Side-chain substitutions in a nanobody directed at a LuxR-type protein

The target was an HTH luxR-type domain-containing protein from Eubacteriales, possibly a single domain of it, with the sequence: MSWIDKIRMKKSRLGQPNFYENNGAYQQRLSLLTTLEYKIFMFLREGFSTEECSQRLNMKRSDVKAHVNSIYSKLNVISSAELIVKYREDS

The starting nanobody, numbered sequentially rather than by an antibody scheme, was: QVQLQESGGGLVQAGSSLRLACAATGSDFVAARMGWYRQAPGKQRGMVAIISFAGRTKYADSVKGRFTISRDNAKNTVYLQMNSLKPEDTATYYCHAKVSIKGSGYFSEEDYWGQGTQVTVSS

In silico complex, binder last:
């Protein structure tokens, strides 16, 4: 069994991202999201409004807004601006 | 596990077009960022084009205006339309995806690579 295979098996067995002190806490919060919430989160992280999410996902604006509020609660943020700062993908 | 399957490569003459496709398949995943990279013999793998989940794109300078990346989120598929091909575009083209996988009650983002598809442009 190669060195690389051991690393892959350990990572696969844990089923979790690698823990960085601050990044680990954010990754644990992301695990609370449903699949639909994660898709909405990706739009929010890219600066899309709830109206734009509604159009892209073909959902009622009220349903999207309810999901956004759930996302804020689960991620411990109060706004999309805070979400973008704390969960920025492209770093 | 997620698998990436490329298609659409081949041998063409300069000035021709090709369209590459890459489908991501698996269970309980979301493809976030997808893209195309290429590697010619003796060179490092380099970015050609990337596209975000929401459709924002970035291109290498050498392909701007000639190549167009697009995606179909319903099919988890990314495409590369390559127009006005040049011999310098000859390379193995690799699909890349940053994939979010739900396991053990959380999402992790991991990089996946296809096996590569050869594009050869003759003069």
């Amino acid at each position: 069994m190669s060195w690389i295979d051991k690393i892959r098996m350990k990572k696969s067995r844990l089923g979790q991202p690698n823990f960085y002190e601050n990044n680990g806490a954010y990754q644990q919060r992301l695990s609370l999201l449903t699949t639909l919430e994660y898709k909405i989160f990706m739009f929010l992280r890219e600066g899309f409004s709830t109206e734009e999410c509604s159009q892209r996902l073909n959902m009622k604006r009220s349903d999207v807004k309810a999901h956004v509020n759930s996302i804020y609660s689960k991620l411990n943020v109060i706004s999309s601006a805070e979400l973008i700062v704390k969960y920025r993908e492209d770093s | 596990q997620v698998q990436l399957q490329e298609s659409g490569g081949g041998l063409v003459q300069a000035g021709s077009s090709l369209r590459l496709a890459c489908a991501a398949t698996g269970s309980d995943f979301v493809a976030a960022r997808m893209g195309w990279y290429r590697q010619a013999p003796g060179k490092q793998r380099g970015m050609v084009a990337i596209i975000s989940f929401a459709g924002r794109t970035k291109y290498a300078d050498s392909v701007k205006g000639r190549f167009t990346i697009s995606r179909d989120n319903a099919k988890n598929t990314v495409y590369l339309q390559m127009n006005s091909l040049k011999p310098e575009d000859t390379a193995t083209y690799y699909c890349h995806a940053k994939v979010s996988i739900k396991g053990s009650g959380y999402f992790s983002e991991e990089d996946y690579w296809g096996q590569g598809t050869q594009v050869t442009v003759s003069s």

All structures and effects were derived from computational predictions, and none was measured.

The first round changed the binder's Val30 to Tyr, Phe53 to Ser and Gly105 to Asn. Val30 had rested on the target's Tyr38, Lys39 and Met42, Phe53 on Lys39, Met42 and Phe43, and the Gly105 backbone had hydrogen-bonded to Ser31. The target was predicted to find this variant a looser partner. No reliable binding geometry emerged. Losing the ring at position 53 may have contributed, but the substitutions could not be separated, and the starting design remained the running best.

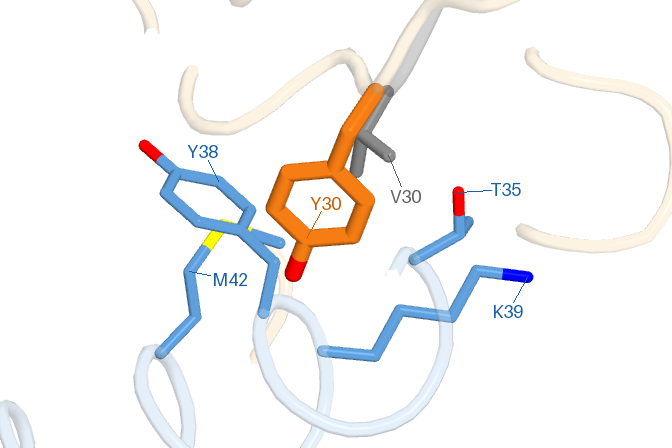
Val30 to Tyr on the earlier pose, with old side chain gray, new one orange, and target Thr35, Tyr38, Lys39 and Met42 blue. Only one of the repeated predictions is pictured each time, with dashes for its possible hydrogen bonds; the discussion ignores those that don't recur across predictions.

The second round changed Lys102 to His in CDR3, where the lysine had only grazed the target's Leu33 and Thr34. The binder ended up binding better in the prediction and became the running best. His102 lay against target Tyr38, suggesting that a compact ring suited this surface better than a flexible, charged chain. The binder also shifted, giving up some contacts, including the salt bridge from its Glu109 to target Arg45.

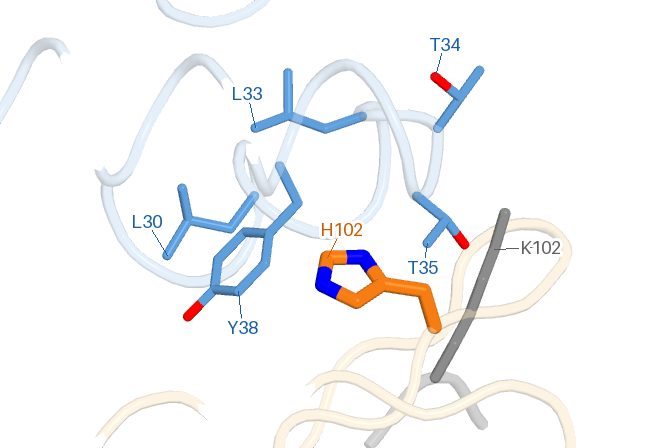
Lys102 to His, with target Leu30, Leu33, Thr34, Thr35 and Tyr38.

Next came Phe107 to Tyr, at a CDR3 position that contacted the target's Leu30, Ser31 and Tyr38. The variant was predicted to keep roughly the affinity of the running best and was not adopted. Tyr107 retained those contacts, reached target Gln27 and hydrogen-bonded to Tyr38. The new bond may only have repaid the cost of removing the hydroxyl from water.

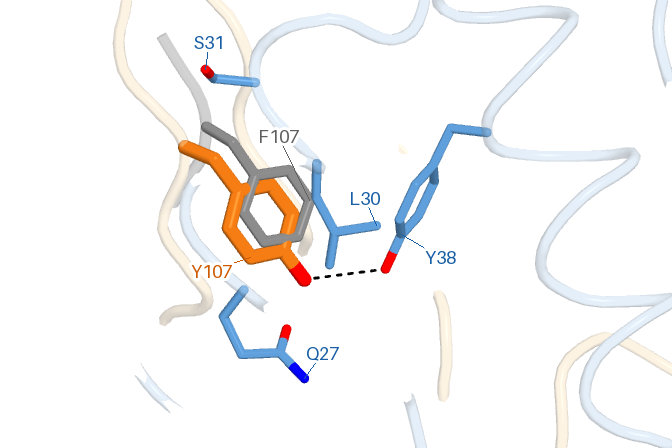
Phe107 to Tyr, old binder superposed on the new pose, with target Gln27, Leu30, Ser31 and Tyr38.

The fourth round combined Ser100 to His, Tyr106 to Phe and Glu109 to Arg in CDR3. Ser100 and Glu109 had hydrogen-bonded to the target's Tyr38, while Tyr106 had brushed Ser31. The computed effect was reduced engagement, so the running best stood. In a shifted pose, His100 kept its bond and reached target Met42, and Phe106 met Ile4, Ile7 and Arg8. Arg109 bonded to target Gln27 but lay near Arg45, where repulsion between positive charges may have outweighed the gains.

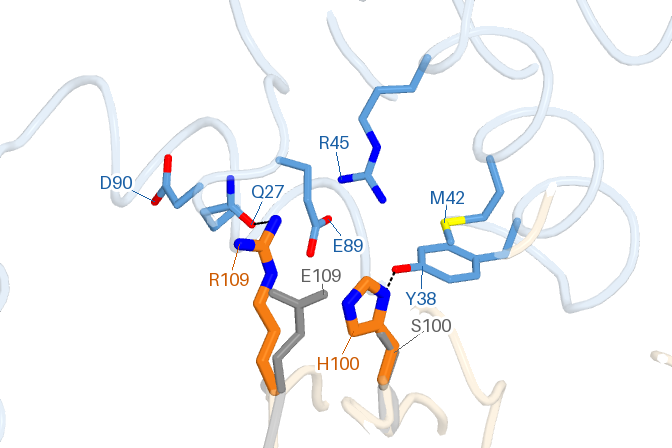
Glu109 to Arg and Ser100 to His, old binder superposed on the new pose, with target Gln27, Tyr38, Met42, Arg45 and Glu89.

The fifth round changed Val30 to Trp in CDR1, where the valine now leaned on the target's Tyr38. The variant showed reduced predicted binding and was set aside. Trp30 lay against target Thr35, Lys39 and Met42, and binder His102 found new backbone partners as the pose moved. The contacts did not explain the decline, although it and the earlier tyrosine variant were consistent with large rings fitting poorly here.

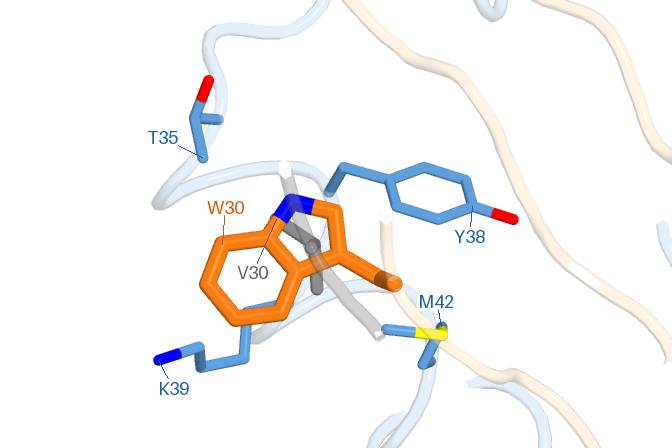
Val30 to Trp, with target Thr35, Tyr38, Lys39 and Met42.

The sixth round brought together Val30 to Pro, Gly105 to Arg and Phe107 to Tyr. Val30 had contacted the target's Tyr38, Gly105 had skimmed Ser31, and Phe107 had lain on Leu30, Ser31 and Tyr38. With these substitutions the binder was expected to bind far more avidly, and it became the running best. Pro30 settled on target Lys39 and Met42, Arg105 made only glancing contact, and Tyr107 hydrogen-bonded to Tyr38 and, through its backbone, to Gln28. As the binder reseated, its Phe29 met target Thr35 and Tyr38, and its Phe53 backbone bonded to Glu46. Proline may have stiffened CDR1 favorably, but only the tyrosine had been tested alone, with little effect.

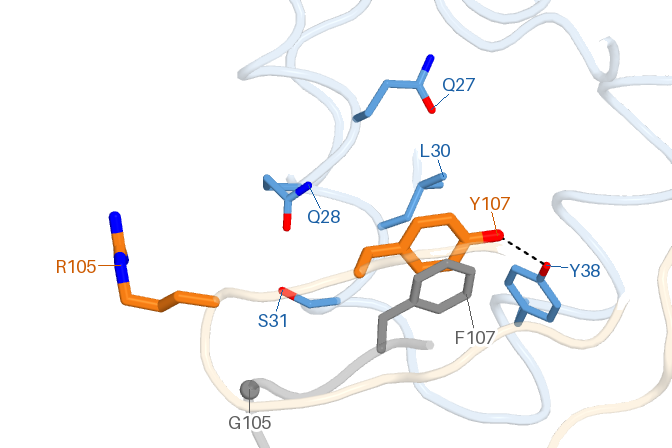
Phe107 to Tyr and Gly105 to Arg, with target Gln27, Gln28, Leu30, Ser31 and Tyr38.

The seventh round changed Phe53 to Tyr in CDR2. The phenylalanine had covered the target's Lys39, Met42 and Phe43, with its backbone bonded to Glu46. The target was predicted to find this a far looser partner, and the running best was kept. Tyr53 covered the same residues, but the pose shifted, breaking that bond and the one from the binder's Tyr107 backbone to target Gln28. The hydroxyl was probably hard to accommodate on this largely nonpolar patch.

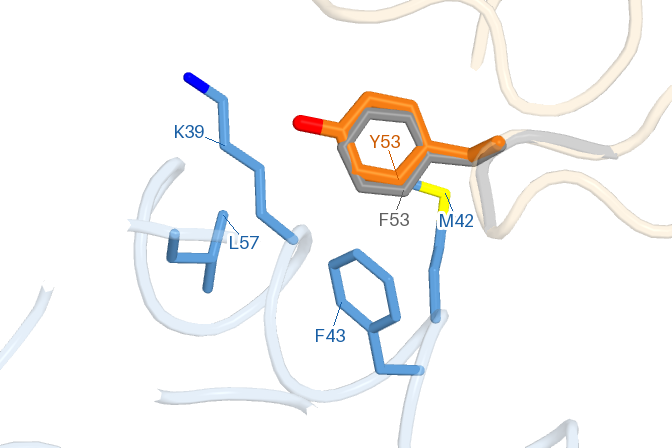
Phe53 to Tyr, old binder superposed on the new pose, with target Lys39, Met42, Phe43 and Leu57.

In the eighth round, Tyr107 to Ile replaced a residue that contacted the target's Gln28, Leu30 and Tyr38 and hydrogen-bonded to Gln28 and Tyr38. The binder ended up binding worse in the model, and isoleucine was not retained. Ile107 lay on target Leu30, Ser31 and Tyr38 and made a backbone-to-backbone bond with Gln27. It could not hydrogen-bond to Tyr38, which may have mattered in this particular design.

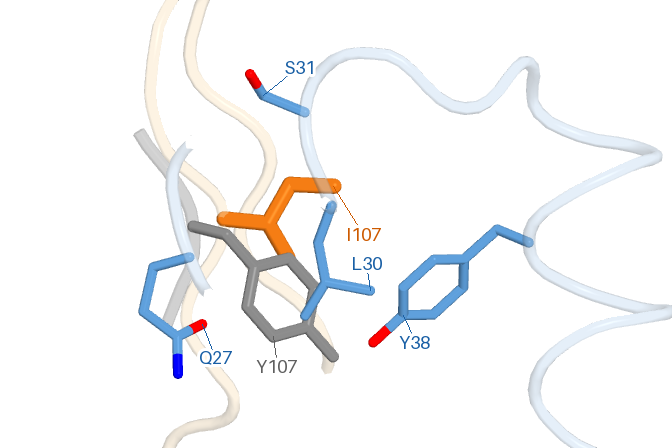
Tyr107 to Ile, old binder superposed on the new pose, with target Gln27, Leu30, Ser31 and Tyr38.

The ninth round paired Phe53 to Trp with Tyr107 to Ser, replacing the ring on the target's Lys39, Met42 and Phe43 and the one on Gln28, Leu30 and Tyr38. The variant was predicted to gain affinity and became the running best. Trp53 preserved the packing and the Glu46 bond and added a hydrogen bond to the target's Lys39 backbone, presumably through its indole NH. Ser107 touched target Leu30 and Ser31 and paired its backbone with that of Gln27. Some packing was lost elsewhere, but binder Arg33 gained bonds to target Glu89 and Asp90. The added bonds plausibly explained the gain, though neither substitution was isolated.

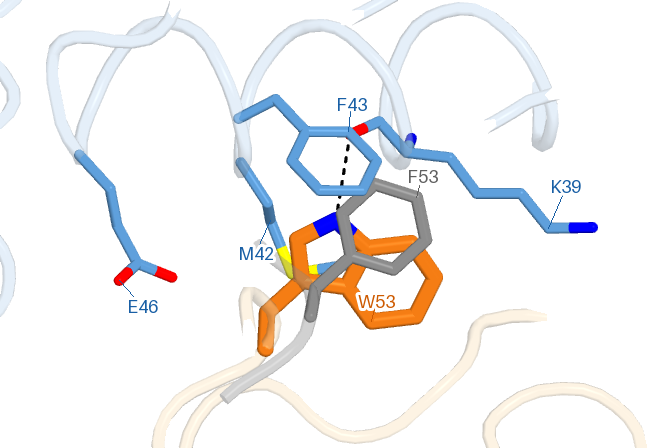
Phe53 to Trp, with target Lys39, Met42, Phe43 and Glu46.

The tenth round made Arg33 to His, Ala54 to Pro and Tyr106 to Arg. Arg33 had held the target's Glu89, Asp90 and Ser91, and Tyr106 had lain along Gly24, Gln27 and Gln28. Ala54 had nestled against target Phe43 and Phe48, its backbone bonded to Glu46 and Arg56. Predicted engagement was greatly reduced, and all three were discarded. His33 reached only target Glu89, and Arg106 only Gln27. Pro54, which has no backbone NH, lost the Glu46 bond, and neighboring Trp53 lost its hydrogen bonds too, suggesting that disruption of CDR2 was partly responsible.

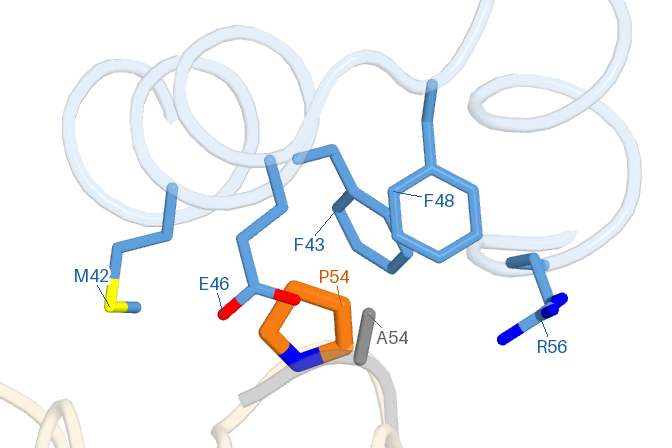
Ala54 to Pro, with target Met42, Phe43, Glu46, Phe48 and Arg56.

The eleventh round changed His102 to Phe, Gly103 to Phe and Ser104 to Arg. His102 had been hydrogen-bonding to the target backbone at Ser31 and Leu33, while the other two scarcely met Ser31. The variant showed greatly reduced computed binding, leaving the running best in place. Phe102 lay on target Leu30 and Ser31 without those bonds, and Phe103 and Arg104 found no consistent partner. The pose moved and binder Arg33 lost its bonds, so the added bulk probably displaced useful polar contacts.

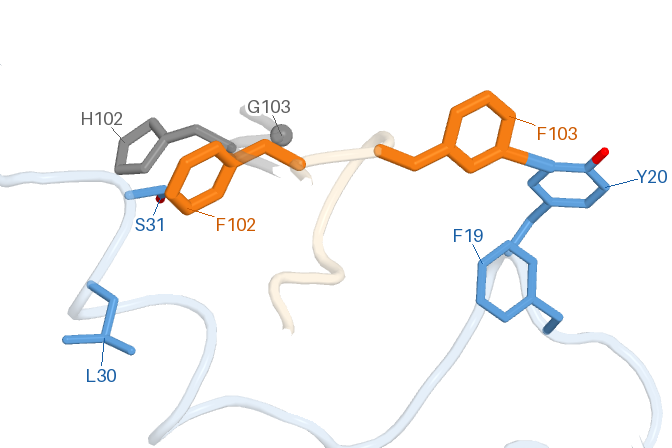
His102 to Phe and Gly103 to Phe, old binder superposed on the new pose, with target Phe19, Tyr20, Leu30 and Ser31.

The twelfth round introduced Phe29 to Ile, Ala32 to Pro and Gly103 to Pro. Phe29 had rested on the target's Thr34, Thr35 and Tyr38. Ala32 had lightly touched Tyr38, Met42, Arg45 and Glu89, and Gly103 had grazed Ser31. This binder was expected to bind far less avidly and was dropped. It could not be placed with confidence, perhaps because the prolines distorted their loops or because the aromatic contact was lost.

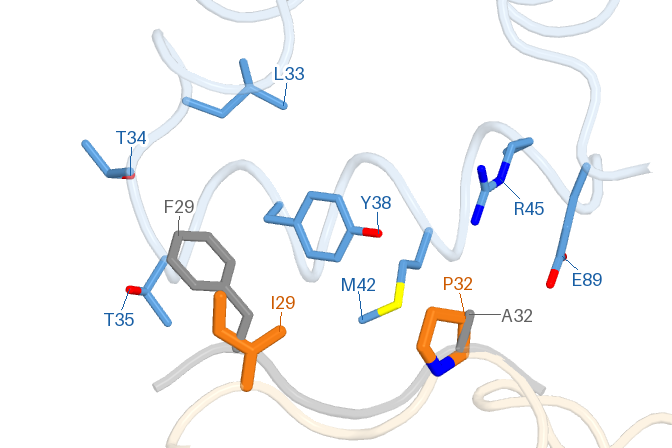
Ala32 to Pro and Phe29 to Ile, with target Thr34, Thr35, Tyr38, Met42, Arg45 and Glu89.

The thirteenth round changed Ala31 to Gly in CDR1, where the alanine only brushed the target's Met42. The target was predicted to find this a far looser partner, and alanine was kept. No dependable pose was found. So slight a contact could hardly explain the loss, and glycine may instead have made the loop too flexible.

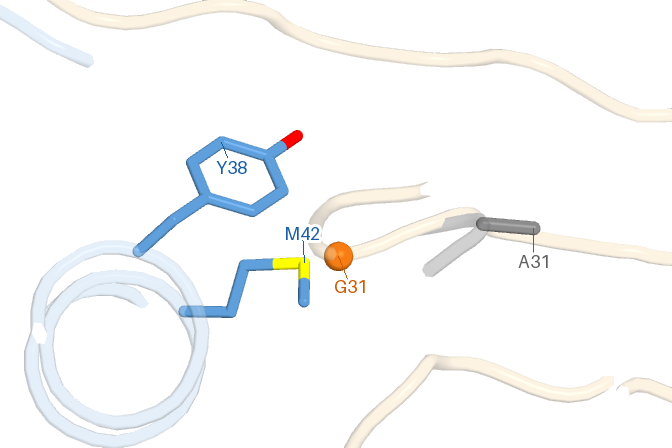
Ala31 to Gly, variant superposed on the earlier pose, with target Tyr38 and Met42.

The fourteenth round combined Ala54 to Arg with His102 to Ile. Ala54 had sat against the target's Phe43 and Phe48, and His102 had bonded to the backbone of Ser31 and Leu33. The binder ended up binding far worse in the prediction, and the running best was unchanged. The complex had no well-defined arrangement. Arginine may have been crowded, or repelled by the target's Arg56, while the isoleucine side chain could form no hydrogen bonds.

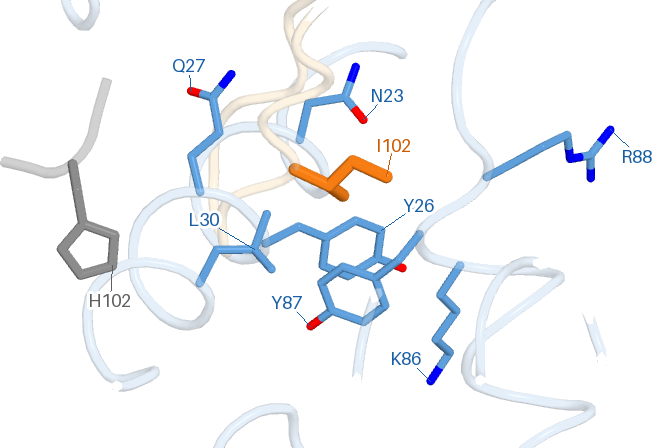
His102 to Ile, variant superposed on the earlier pose, with target Asn23, Tyr26, Gln27, Leu30 and Tyr87.

The fifteenth round made Ser52 to Thr, Trp53 to Phe and Arg105 to Gly. Ser52 had bonded to the target's Glu46, Trp53 had occupied the patch around Met42, and the Arg105 backbone had bonded to Ser31. The variant was predicted to lose much affinity and was rejected. Thr52 still bonded to target Glu46, but Phe53 lacked the bonds to Lys39 and Glu46, and Gly105 lacked that to Ser31. Binder Arg33 also loosened its hold. Since phenylalanine and glycine had served earlier designs, the loss probably depended on the combination.

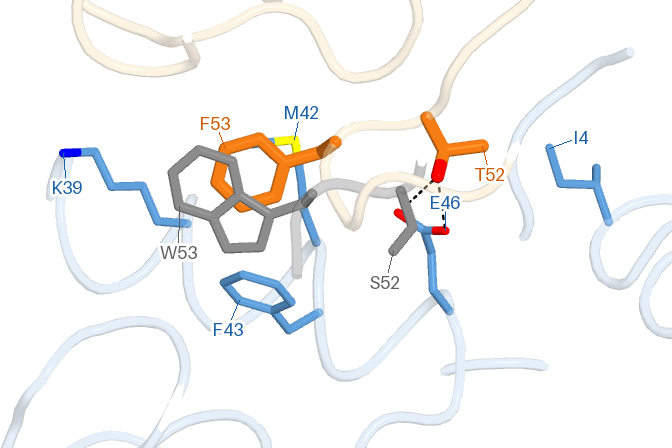
Trp53 to Phe and Ser52 to Thr, with target Ile4, Lys39, Met42, Phe43 and Glu46.

The sixteenth round tested Ala32 to Gly, Trp53 to Tyr and Arg105 to Gly. Ala32 had skirted the target's Tyr38, Met42, Arg45 and Glu89, Trp53 had bonded to Lys39 and Glu46, and Arg105 to Ser31. Modelled engagement was reduced, so the running best stood. Gly32 still grazed target Met42 and Glu89, Gly105 kept its backbone bond, and Tyr53 kept the packing and the Glu46 bond. However, the Lys39 bond was lost, as was that from binder His102 to target Ser31, and these losses may account for the decline.

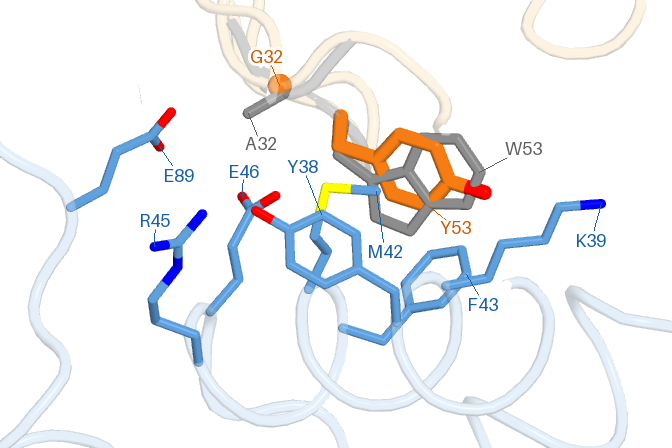
Trp53 to Tyr and Ala32 to Gly, with target Lys39, Met42, Phe43, Glu46 and Glu89.

The seventeenth round changed Ala54 to His alone, beside the target's Phe43 and Phe48, where the binder backbone bonded to Glu46 and Arg56. The variant showed greatly reduced predicted binding and was not carried forward. No credible pose was obtained. Together with the proline and arginine variants, this suggested a close-fitting site with little room beyond a methyl group.

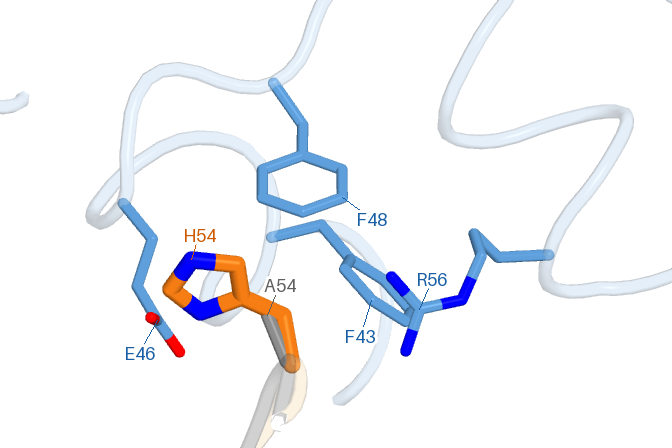
Ala54 to His, variant superposed on the earlier pose, with target Phe43, Glu46, Phe48 and Arg56.

The eighteenth round paired Arg33 to Leu with Arg105 to His. Arg33 had engaged the target's Glu89, Asp90 and Ser91, and the Arg105 backbone had bonded to Ser31. The binder was expected to bind far less avidly, and both arginines were kept. Its placement was uncertain. Leucine would be a poor match for the target's acidic C-terminal end, although His105 may also have contributed.

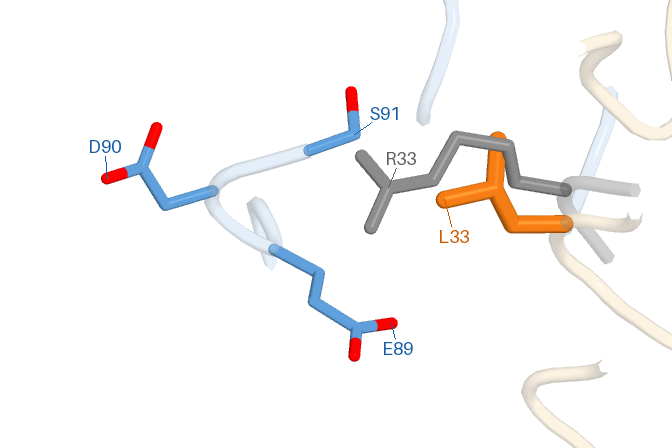
Arg33 to Leu, with target Glu89, Asp90 and Ser91.

The nineteenth round changed the binder's Ala32 to Val and Arg56 to Pro. Ala32 had lain loosely by the target's Tyr38, Met42, Arg45 and Glu89, while binder Arg56 had rested on Glu46 and bonded to its backbone. The target was predicted to find this a far looser partner, and the running best held. Val32 pressed on target Met42 and Glu89, Pro56 only skimmed Glu46 and Phe48, and binder Arg33 lost its contacts. The extra packing apparently could not replace the hold of the two arginines.

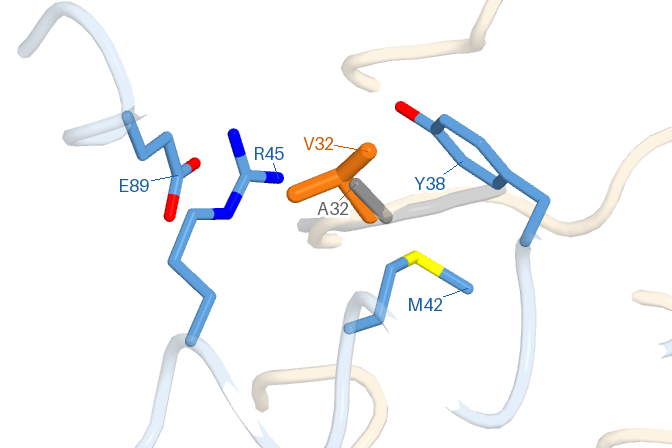
Ala32 to Val, with target Tyr38, Met42, Arg45 and Glu89.

The best design overall came from the ninth round and differed from the start by Val30 to Pro, Phe53 to Trp, Lys102 to His, Gly105 to Arg and Phe107 to Ser. It had a confidently modelled interface and was predicted to bind far better than the starting nanobody.

Its sequence was: QVQLQESGGGLVQAGSSLRLACAATGSDFPAARMGWYRQAPGKQRGMVAIISWAGRTKYADSVKGRFTISRDNAKNTVYLQMNSLKPEDTATYYCHAKVSIHGSRYSSEEDYWGQGTQVTVSS

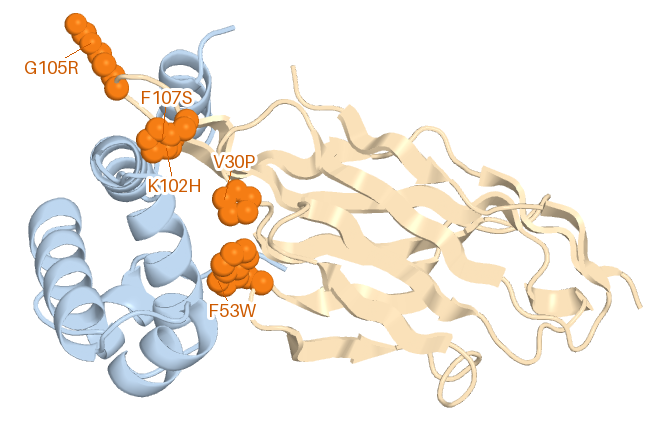
The final complex, with the target pale blue, the binder pale orange and side chains differing from the start as orange spheres.

The predictions favored a binder whose CDR2 covered the target's Lys39, Met42 and Phe43 with an aromatic side chain at position 53, tryptophan in the best design. Around it, binder Ser52, a small Ala54 and Arg56 hydrogen-bonded to target Glu46. In CDR1 they favored Phe29 against target Tyr38, a compact Pro30, alanine at positions 31 and 32, and Arg33 reaching the target's acidic end. In CDR3 they favored a polar His102 bonding to the target backbone, backbone bonds from Arg105 and Ser107, Tyr106 along target Gln27 and Gln28, and an acidic Glu109 opposite target Arg45. Several of these preferences rested only on combined substitutions.

Single substitutions argued most directly against tryptophan at binder position 30, glycine at 31, tyrosine at 53, histidine at 54 and isoleucine at 107. Combined ones also cautioned against nonpolar residues at 33 or 102, proline at 32, 54, 56 or 103, and a positive charge at 109. Overall, the predictions favored preserving the hydrogen bonds, many involving backbone atoms, over adding packing at their expense.